Side-chain swaps in an antibody Fv against a Glutamicibacter helix-turn-helix regulator

The binder covers a surface of helices and connecting loops, where lysines and arginines sit among hydrophobic side chains. This surface belongs to a helix-turn-helix transcriptional regulator from Glutamicibacter, and the binder is an antibody Fv. All structures here are model-generated, and all binding effects are predicted rather than measured.

Target sequence: MDVDNPITQSIAAQLRARMAEKKIAVKELAEDTGIKLVSLSRYINGKRDIPASTFAIICGSLGLDGGKVLNEALKEFTG

Starting design: VH: EVQLVESGGGLVQPGGSLRLSCAASGFTISDYVMDWVRQAPGKGLEWVADVDLSFDSTIYNQRFKGRFTLSVDRSKNTLYLQMNSLRAEDTAVYYCAREAEGENYFPYWGQGTLVTVSS VL: DIQMTQSPSSLSASVGDRVTITCKASQDIDDDVAWYQQKPGKAPKLLIYSASILQTGVPSRFSGSGSGTDFTLTISSLQPEDFATYYCQQYLFNPVTFGQGTKVEIK

This is the structural model for those sequences.
Amino acid sequence: MDVDNPITQSIAAQLRARMAEKKIAVKELAEDTGIKLVSLSRYINGKRDIPASTFAIICGSLGLDGGKVLNEALKEFTG
Amino acid sequence: EVQLVESGGGLVQPGGSLRLSCAASGFTISDYVMDWVRQAPGKGLEWVADVDLSFDSTIYNQRFKGRFTLSVDRSKNTLYLQMNSLRAEDTAVYYCAREAEGENYFPYWGQGTLVTVSS
Amino acid sequence: DIQMTQSPSSLSASVGDRVTITCKASQDIDDDVAWYQQKPGKAPKLLIYSASILQTGVPSRFSGSGSGTDFTLTISSLQPEDFATYYCQQYLFNPVTFGQGTKVEIK
Repeated sequence: MDVDNPITQSIAAQLRARMAEKKIAVKELAEDTGIKLVSLSRYINGKRDIPASTFAIICGSLGLDGGKVLNEALKEFTG
Repeated sequence: EVQLVESGGGLVQPGGSLRLSCAASGFTISDYVMDWVRQAPGKGLEWVADVDLSFDSTIYNQRFKGRFTLSVDRSKNTLYLQMNSLRAEDTAVYYCAREAEGENYFPYWGQGTLVTVSS
Repeated sequence: DIQMTQSPSSLSASVGDRVTITCKASQDIDDDVAWYQQKPGKAPKLLIYSASILQTGVPSRFSGSGSGTDFTLTISSLQPEDFATYYCQQYLFNPVTFGQGTKVEIK
């Protein structure tokens, strides 16, 4: 079940884009973050909202600035 | 109507091997994440491993690294746990469990099968 | 590994008592907590998931609360069939971990 929230979808899309850029599979991200694969898959596919602390862990693993990710996602909400 | 039936437990000597089976009915085993969870006599619950065939993923508790292997036979709708190099501390009831869809808690459990490793 | 510290380890109570069991996680696990009831010789039975959502078929006298690191299972009016051992479980991080259990005995 997809979350019908443009902010959630923007965050998920940015995470997937970074994973593609770095050629990181979901299994590798799960190993690095320690997050259960099913939960992580739902996060990166926009099927579940990501809790703040979990978001920070994922961004850290991917080398992303969480603040910039959130700012980009807010353009979808304010647009 | 969902049922999980474990078998294959018994008495085994230290250093021995044993393969546990979990026969599933009422659902297709490859559609769900399946787990093994064990409980030593008078002790709490300890997660052993899971398999998610949709991701071709098998994850083990590092405590059991290299000794236990989880596998699935789709044609028999059956989950297996191969246990090698068994030790006295592996004595436990071993449960098969099915995860909820999209979440990692366990709404369904088998009755368990007892493994006794005598020193 | 995430430690799930459960308290008390055992308690004695009478039918009709309000029973409270707590579970503390060693780090933030959001609301990814389940509670199980286990009777001797039986498999665990799911009571609560997502910290507070009652599993289908579980009596409404059971409730759960909490988020982050501190979680509570409450039985509002203990019944004879509730004498059992209760376990909490976190399911956000590998390995999945359980509390050590709380045995609820008849007084």

Numbering is sequential along each chain and follows no antibody scheme. At the start, target K36 forms a salt bridge with heavy-chain D50 and is flanked by CDR-H3 and CDR-L3. Target R42 pairs with heavy-chain E103, and target R48 with light-chain D31 and D32. Each mutant is built on the current lead, initially the starting design, and compared with it.

Mutant 1. The swap is light-chain N94G, and the predicted hold on the target is looser. In CDR-L3, N94 makes a backbone-to-backbone hydrogen bond with target G34, and both hydrogen-bonds to and lies against target K36. The mutant has no reliable pose. Losing the amide and making the loop more flexible are both plausible costs, and N94 stays.

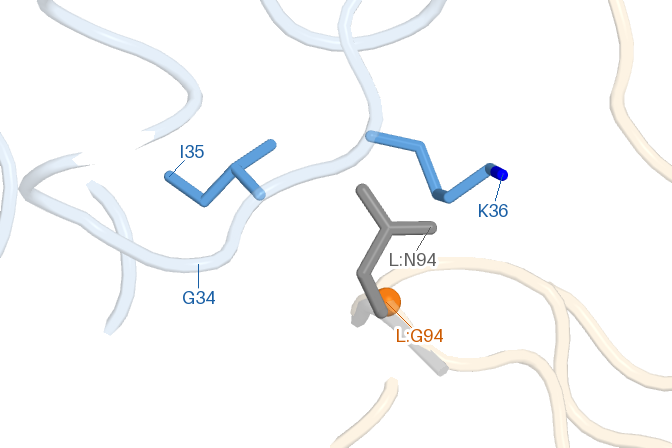
Light-chain N94G beside target G34, I35 and K36, with the old side chain gray, the new one orange and target residues blue, as in all close-ups. These views use one predicted model apiece and draw its polar contacts as dashes; a bond that most other predictions lack is treated as absent in the text.

Mutant 2. Heavy-chain G102A is predicted to destabilize the complex greatly. G102, in CDR-H3, hydrogen-bonds through its backbone to target R42. With alanine there, the binder cannot be placed with confidence, so the contacts do not show why a methyl group costs so much. The swap is dropped.

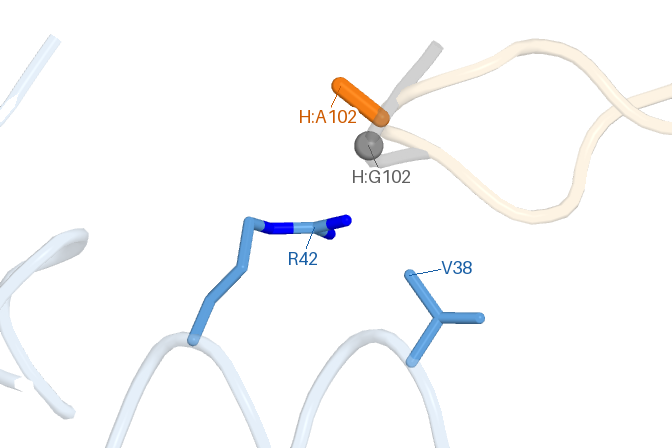
Heavy-chain G102A with target V38 and R42.

Mutant 3. Computed affinity after light-chain D32Q is about unchanged. The CDR-L1 aspartate forms a salt bridge with target R48, whereas the neutral glutamine only grazes target S39 and R48. Heavy-chain N104 also loses its hydrogen bond to S39. The bridge seems dispensable here, perhaps because light-chain D31 also pairs with R48. The starting design remains the current lead.

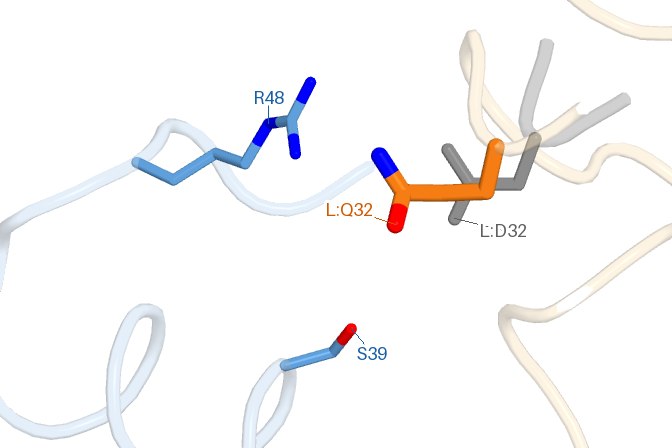
Light-chain D32Q with target S39 and R48.

Mutant 4. Heavy-chain G102S is expected to leave the binder holding the target far less tightly. Where glycine offers its backbone to target R42, serine gives no dependable binding mode. A small polar side chain thus fares as poorly as a small nonpolar one in this background, and glycine stays.

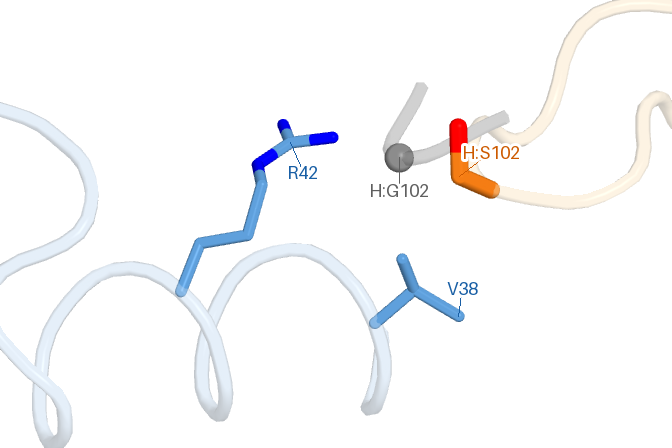
Heavy-chain G102S with target V38 and R42.

Mutant 5. The swap is heavy-chain E99H, and the predicted hold is tighter. Both residues make only marginal contact with target K36 from the base of CDR-H3, so direct contacts do not explain the gain. Histidine may support the loop better, or relieve crowding of negative charge. This mutant becomes the current lead.

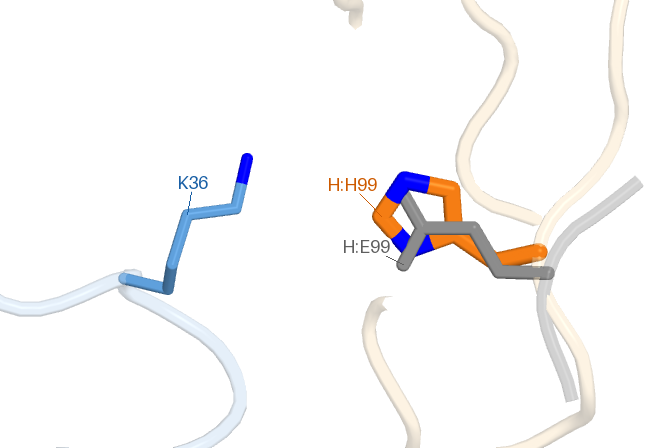
Heavy-chain E99H near target K36.

Mutant 6. Light-chain L92D strongly destabilizes the modelled complex. The backbone of L92, in CDR-L3, hydrogen-bonds to the backbone of target K36, while the mutant has no trustworthy pose. Aspartate could in principle make the same bond, so the likelier problem is a charge in a spot suited to a hydrophobic group. L92 is kept.

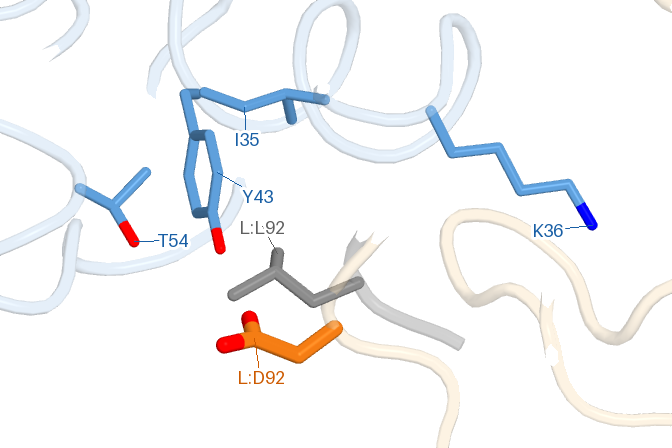
Light-chain L92D among target I35, K36, Y43 and T54.

Mutant 7. Predicted affinity after heavy-chain S57N is essentially unchanged. The CDR-H2 serine just brushes target L37, and the longer asparagine rests against target K27 and L37. Added contact from a polar amide evidently brings no clear benefit, and the current lead stands.

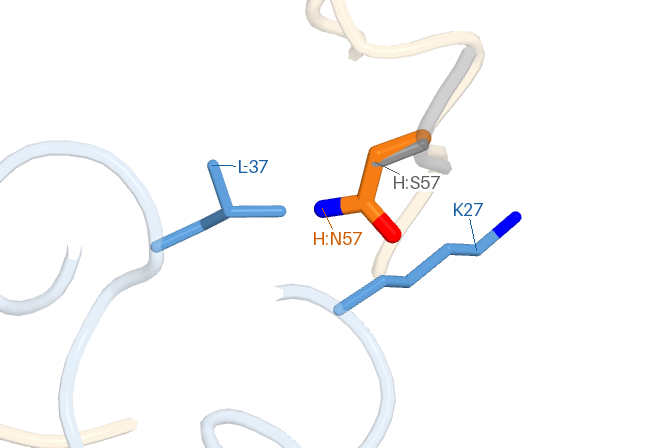
Heavy-chain S57N with target K27 and L37.

Mutant 8. Heavy-chain H99R is expected to make binding much weaker. Histidine sits at the edge of contact with target K36, and arginine leaves the binder without a convincing placement. A long, positively charged side chain may repel that lysine or crowd the base of the loop. H99 stays.

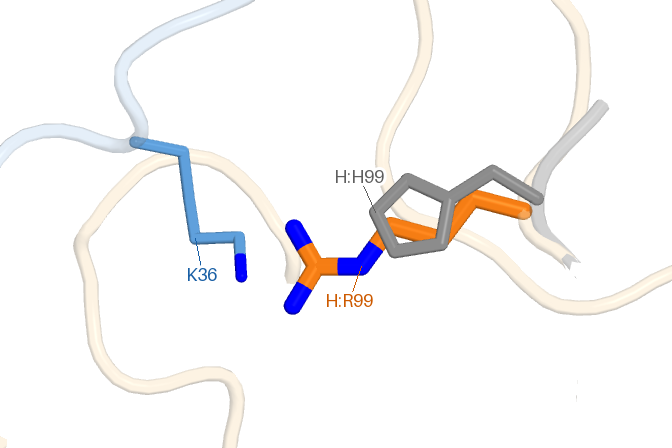
Heavy-chain H99R near target K36, with the mutant laid onto the earlier design's pose.

Mutant 9. The swaps are heavy-chain D56S + light-chain Y91N + L92F + F93Y, and the predicted hold is far looser. Heavy-chain S56 keeps the backbone hydrogen bond to target K27. Light-chain N91 hydrogen-bonds to target K36, which the tyrosine hardly reaches, and F92 adds packing against target I35, S39, Y43 and T54. Light-chain Y93 keeps target I35 but loses I57. Elsewhere, light-chain D30 gains a hydrogen bond to target Y43, and light-chain D32 switches from target R48 to R42. Heavy-chain N104 and light-chain V96 both stop packing against K36. Disturbing the enclosure of this lysine may outweigh the gains, though no single swap can be blamed. None is carried forward.

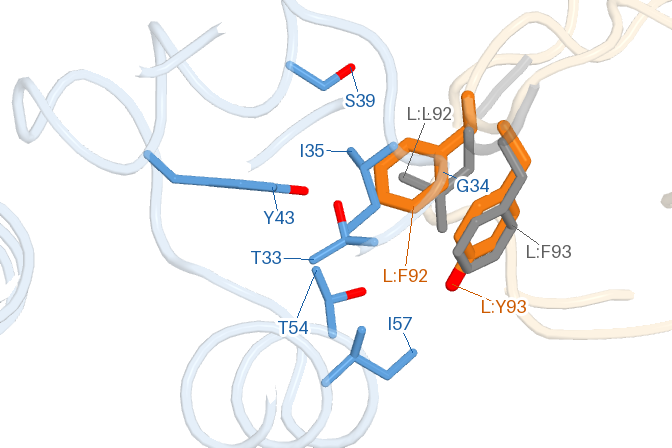
Light-chain L92F + F93Y with target I35, S39, Y43, T54, I57 and their neighbours.

Mutant 10. Heavy-chain S57F + G102D + light-chain D30N + Y91E is predicted to stabilize the complex. Heavy-chain F57 lies across target K27, A30, E31 and L37, where serine scarcely reaches L37, and a ring suits the nonpolar parts of these side chains. Heavy-chain D102 retains the backbone bond to target R42, so glycine is not essential there. Light-chain N30 still rests on target P51 but gives up the salt bridge that D30 makes with target R48 in the current lead. Light-chain E91 sits at the fringe of target K36 and S39. The ring is the most visible gain, but the credit belongs to the set, which becomes the current lead.

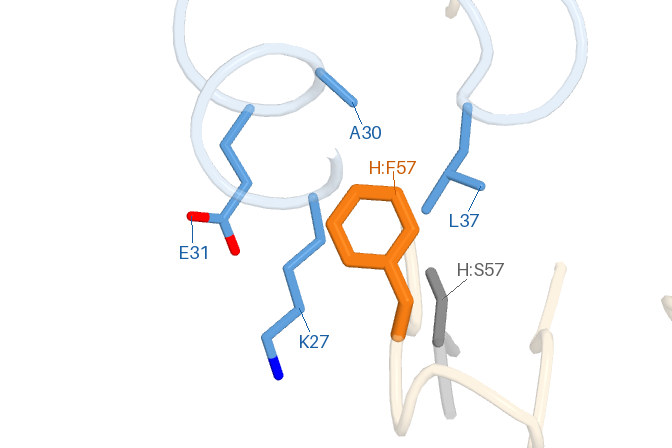
Heavy-chain S57F with target K27, A30, E31 and L37.

Mutant 11. Computed affinity after heavy-chain D52Y + F57S + D102G + light-chain D32E is reduced. Heavy-chain Y52 meets target L37 and V38, where aspartate has no stable contact. However, heavy-chain S57 loses the broad packing of the ring, and heavy-chain F55 leaves target V26. Heavy-chain G102 keeps the backbone bond to target R42. Light-chain E32 trades target R48 for R42, while heavy-chain E103 picks up R48. The lost ring may matter, but the effects cannot be separated. The set is dropped.

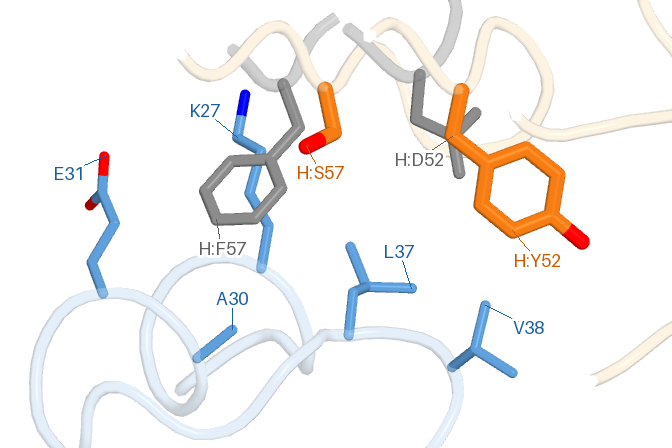
Heavy-chain F57S + D52Y with target K27, A30, E31, L37 and V38.

Mutant 12. Heavy-chain H99L + light-chain Q27I + D28F + D31Y is expected to weaken binding sharply. In the current lead, light-chain D31 forms a salt bridge with target R48. The others make glancing contacts: heavy-chain H99 with target K36, and light-chain Q27 and D28 around target S53. No credible pose emerges for the mutant. Removing acids from a loop that faces arginine is one possible cause, and losing the histidine is another. The current lead stands.

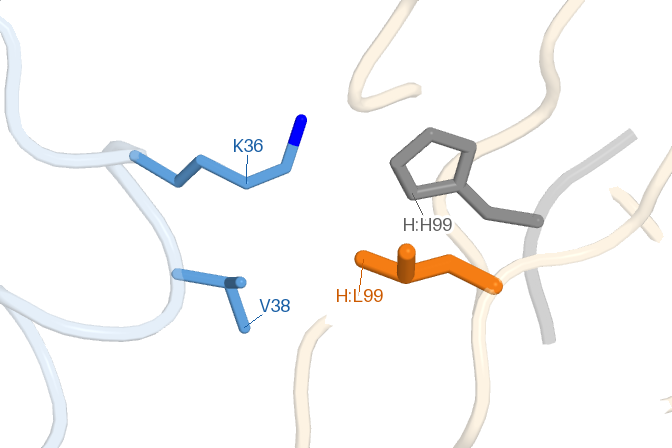
Heavy-chain H99L with target K36 and V38.

Mutant 13. The swap is heavy-chain N104G, and the modelled hold loosens. This CDR-H3 asparagine presses against target K36 and hydrogen-bonds to target S39, while glycine only skims target K36 and V38. The small amide appears to supply both shape and a polar partner, and it is kept.

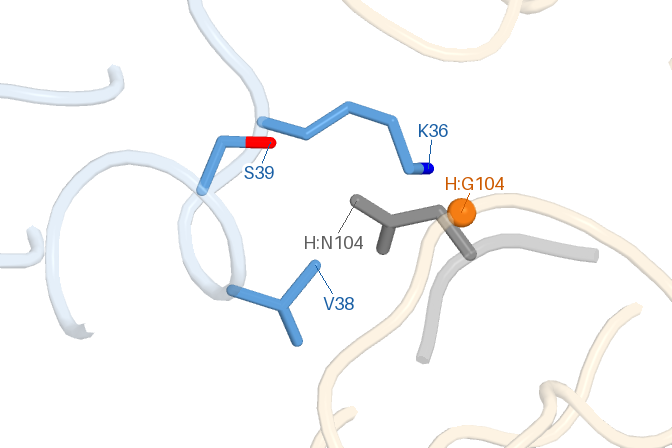
Heavy-chain N104G with target K36, V38 and S39.

Mutant 14. Light-chain N30Q stabilizes the predicted complex. Asparagine rests only on target P51. Glutamine keeps that contact, packs against and hydrogen-bonds to target Y43 and R48, and bonds to the backbone of target D49. The extra methylene seems to bring the amide within reach of these partners. Although heavy-chain F55 loses contact with target V26, this mutant becomes the current lead.

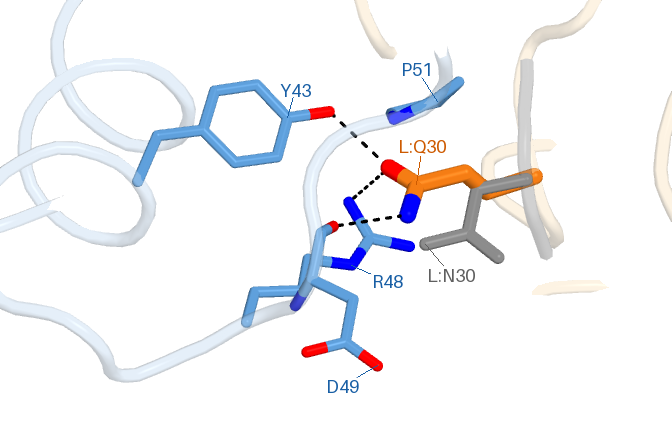
Light-chain N30Q with target Y43, R48, D49 and P51.

Mutant 15. Predicted affinity after light-chain N94Q is reduced. Glutamine keeps the backbone bond with target G34, packs against that residue and reaches the backbone of target A30, but the hydrogen bond to target K36 is gone. Here the extra length seems to carry the amide past its more useful partner, consistent with the loss on swapping to glycine. N94 stays.

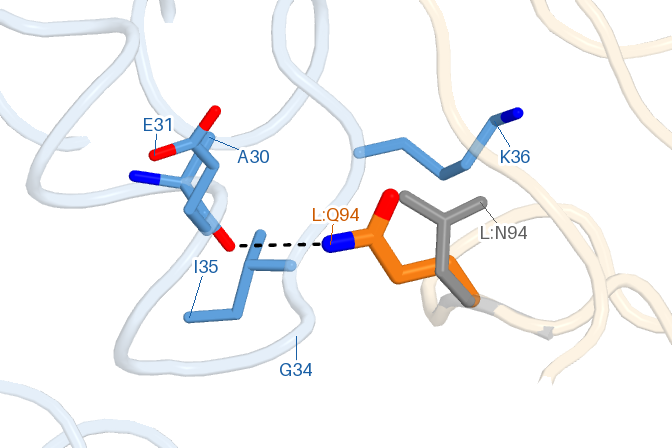
Light-chain N94Q with target A30, E31, G34, I35 and K36.

Mutant 16. Light-chain E91A is expected to leave the binder less tightly bound. Both side chains have only faint contact with target K36 and S39, so contacts do not account for the difference. Longer-range attraction between glutamate and the lysine is a reasonable inference. E91 is retained.

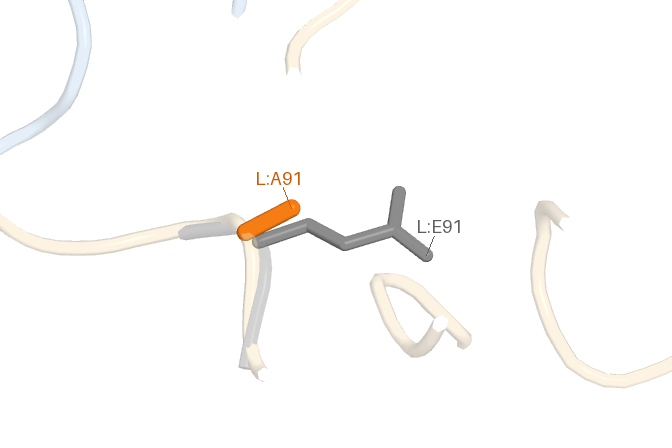
Light-chain E91A, with no target residue close enough to be drawn.

Mutant 17. The swap is light-chain V96T, and the predicted hold is about the same. In CDR-L3, valine lies against target K36, whereas threonine hydrogen-bonds to it. Meanwhile, heavy-chain D50 loses its salt bridge to that lysine, so the gain and loss may cancel. The current lead keeps V96.

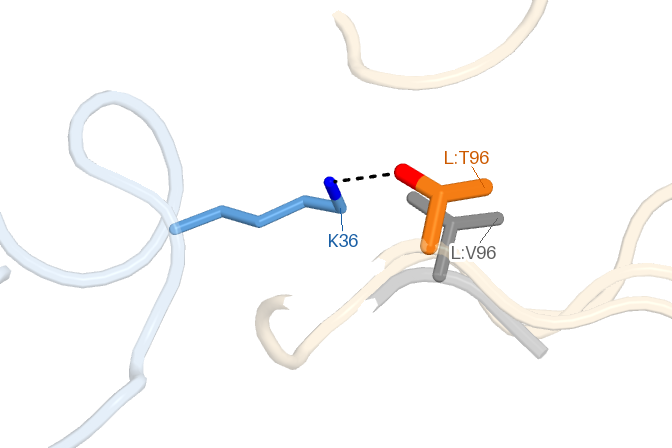
Light-chain V96T beside target K36.

Mutant 18. Light-chain D32E destabilizes the modelled complex. Aspartate pairs with target R48 alone, and the longer glutamate bridges to both target R42 and R48, but light-chain Q30 loses its hydrogen bond to R48. Since glutamine at position 32 is tolerated in the starting design, length alone is an unlikely cause. The repositioned charge may unsettle the network around R48. The swap is dropped.

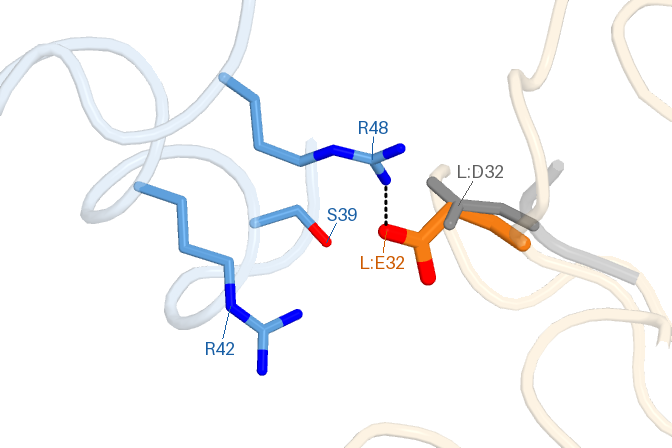
Light-chain D32E with target S39, R42 and R48.

The best design overall is mutant 14, which differs from the start by heavy-chain S57F + E99H + G102D and light-chain D30Q + Y91E. It is predicted to bind far better than the starting design, and its interface is modelled with confidence.

Final design: VH: EVQLVESGGGLVQPGGSLRLSCAASGFTISDYVMDWVRQAPGKGLEWVADVDLSFDFTIYNQRFKGRFTLSVDRSKNTLYLQMNSLRAEDTAVYYCARHAEDENYFPYWGQGTLVTVSS VL: DIQMTQSPSSLSASVGDRVTITCKASQDIQDDVAWYQQKPGKAPKLLIYSASILQTGVPSRFSGSGSGTDFTLTISSLQPEDFATYYCQQELFNPVTFGQGTKVEIK

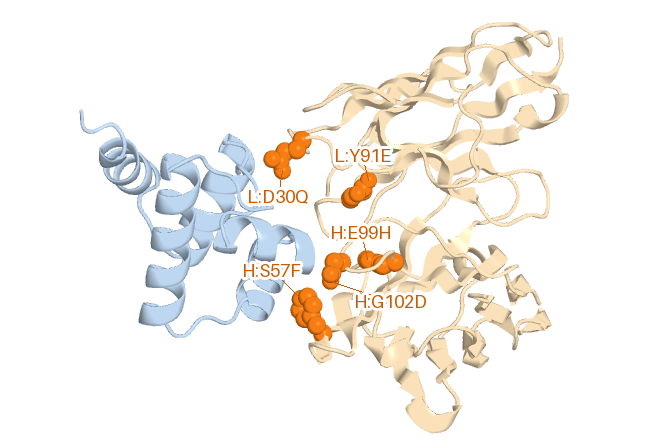
The whole final complex, with the target pale blue, the binder pale orange and the side chains that differ from the start as orange spheres.

The predictions favor a binder that encloses target K36 and meets the nearby arginines with acids and well-placed amides. Around K36, that means an acid at heavy-chain 50, asparagines at heavy-chain 104 and light-chain 94, leucine at light-chain 92, and valine or threonine at light-chain 96. Histidine at heavy-chain 99 and glutamate at light-chain 91 are favored despite little direct contact. Target R42 takes heavy-chain E103 and the backbone of heavy-chain 102, while target R48 takes light-chain D31, D32 and a glutamine at light-chain 30 that also reaches target Y43 and D49. Phenylalanines at heavy-chain 55 and 57 cover target L37, and another at light-chain 93 covers target I35 and I57, though none is tested alone.

The predictions disfavor alanine or serine at heavy-chain 102, arginine at heavy-chain 99, aspartate at light-chain 92, and trimming heavy-chain N104 or light-chain E91 or N94. They also disfavor lengthening light-chain N94 or D32, where new contacts come at the expense of existing hydrogen bonds to target K36 or R48.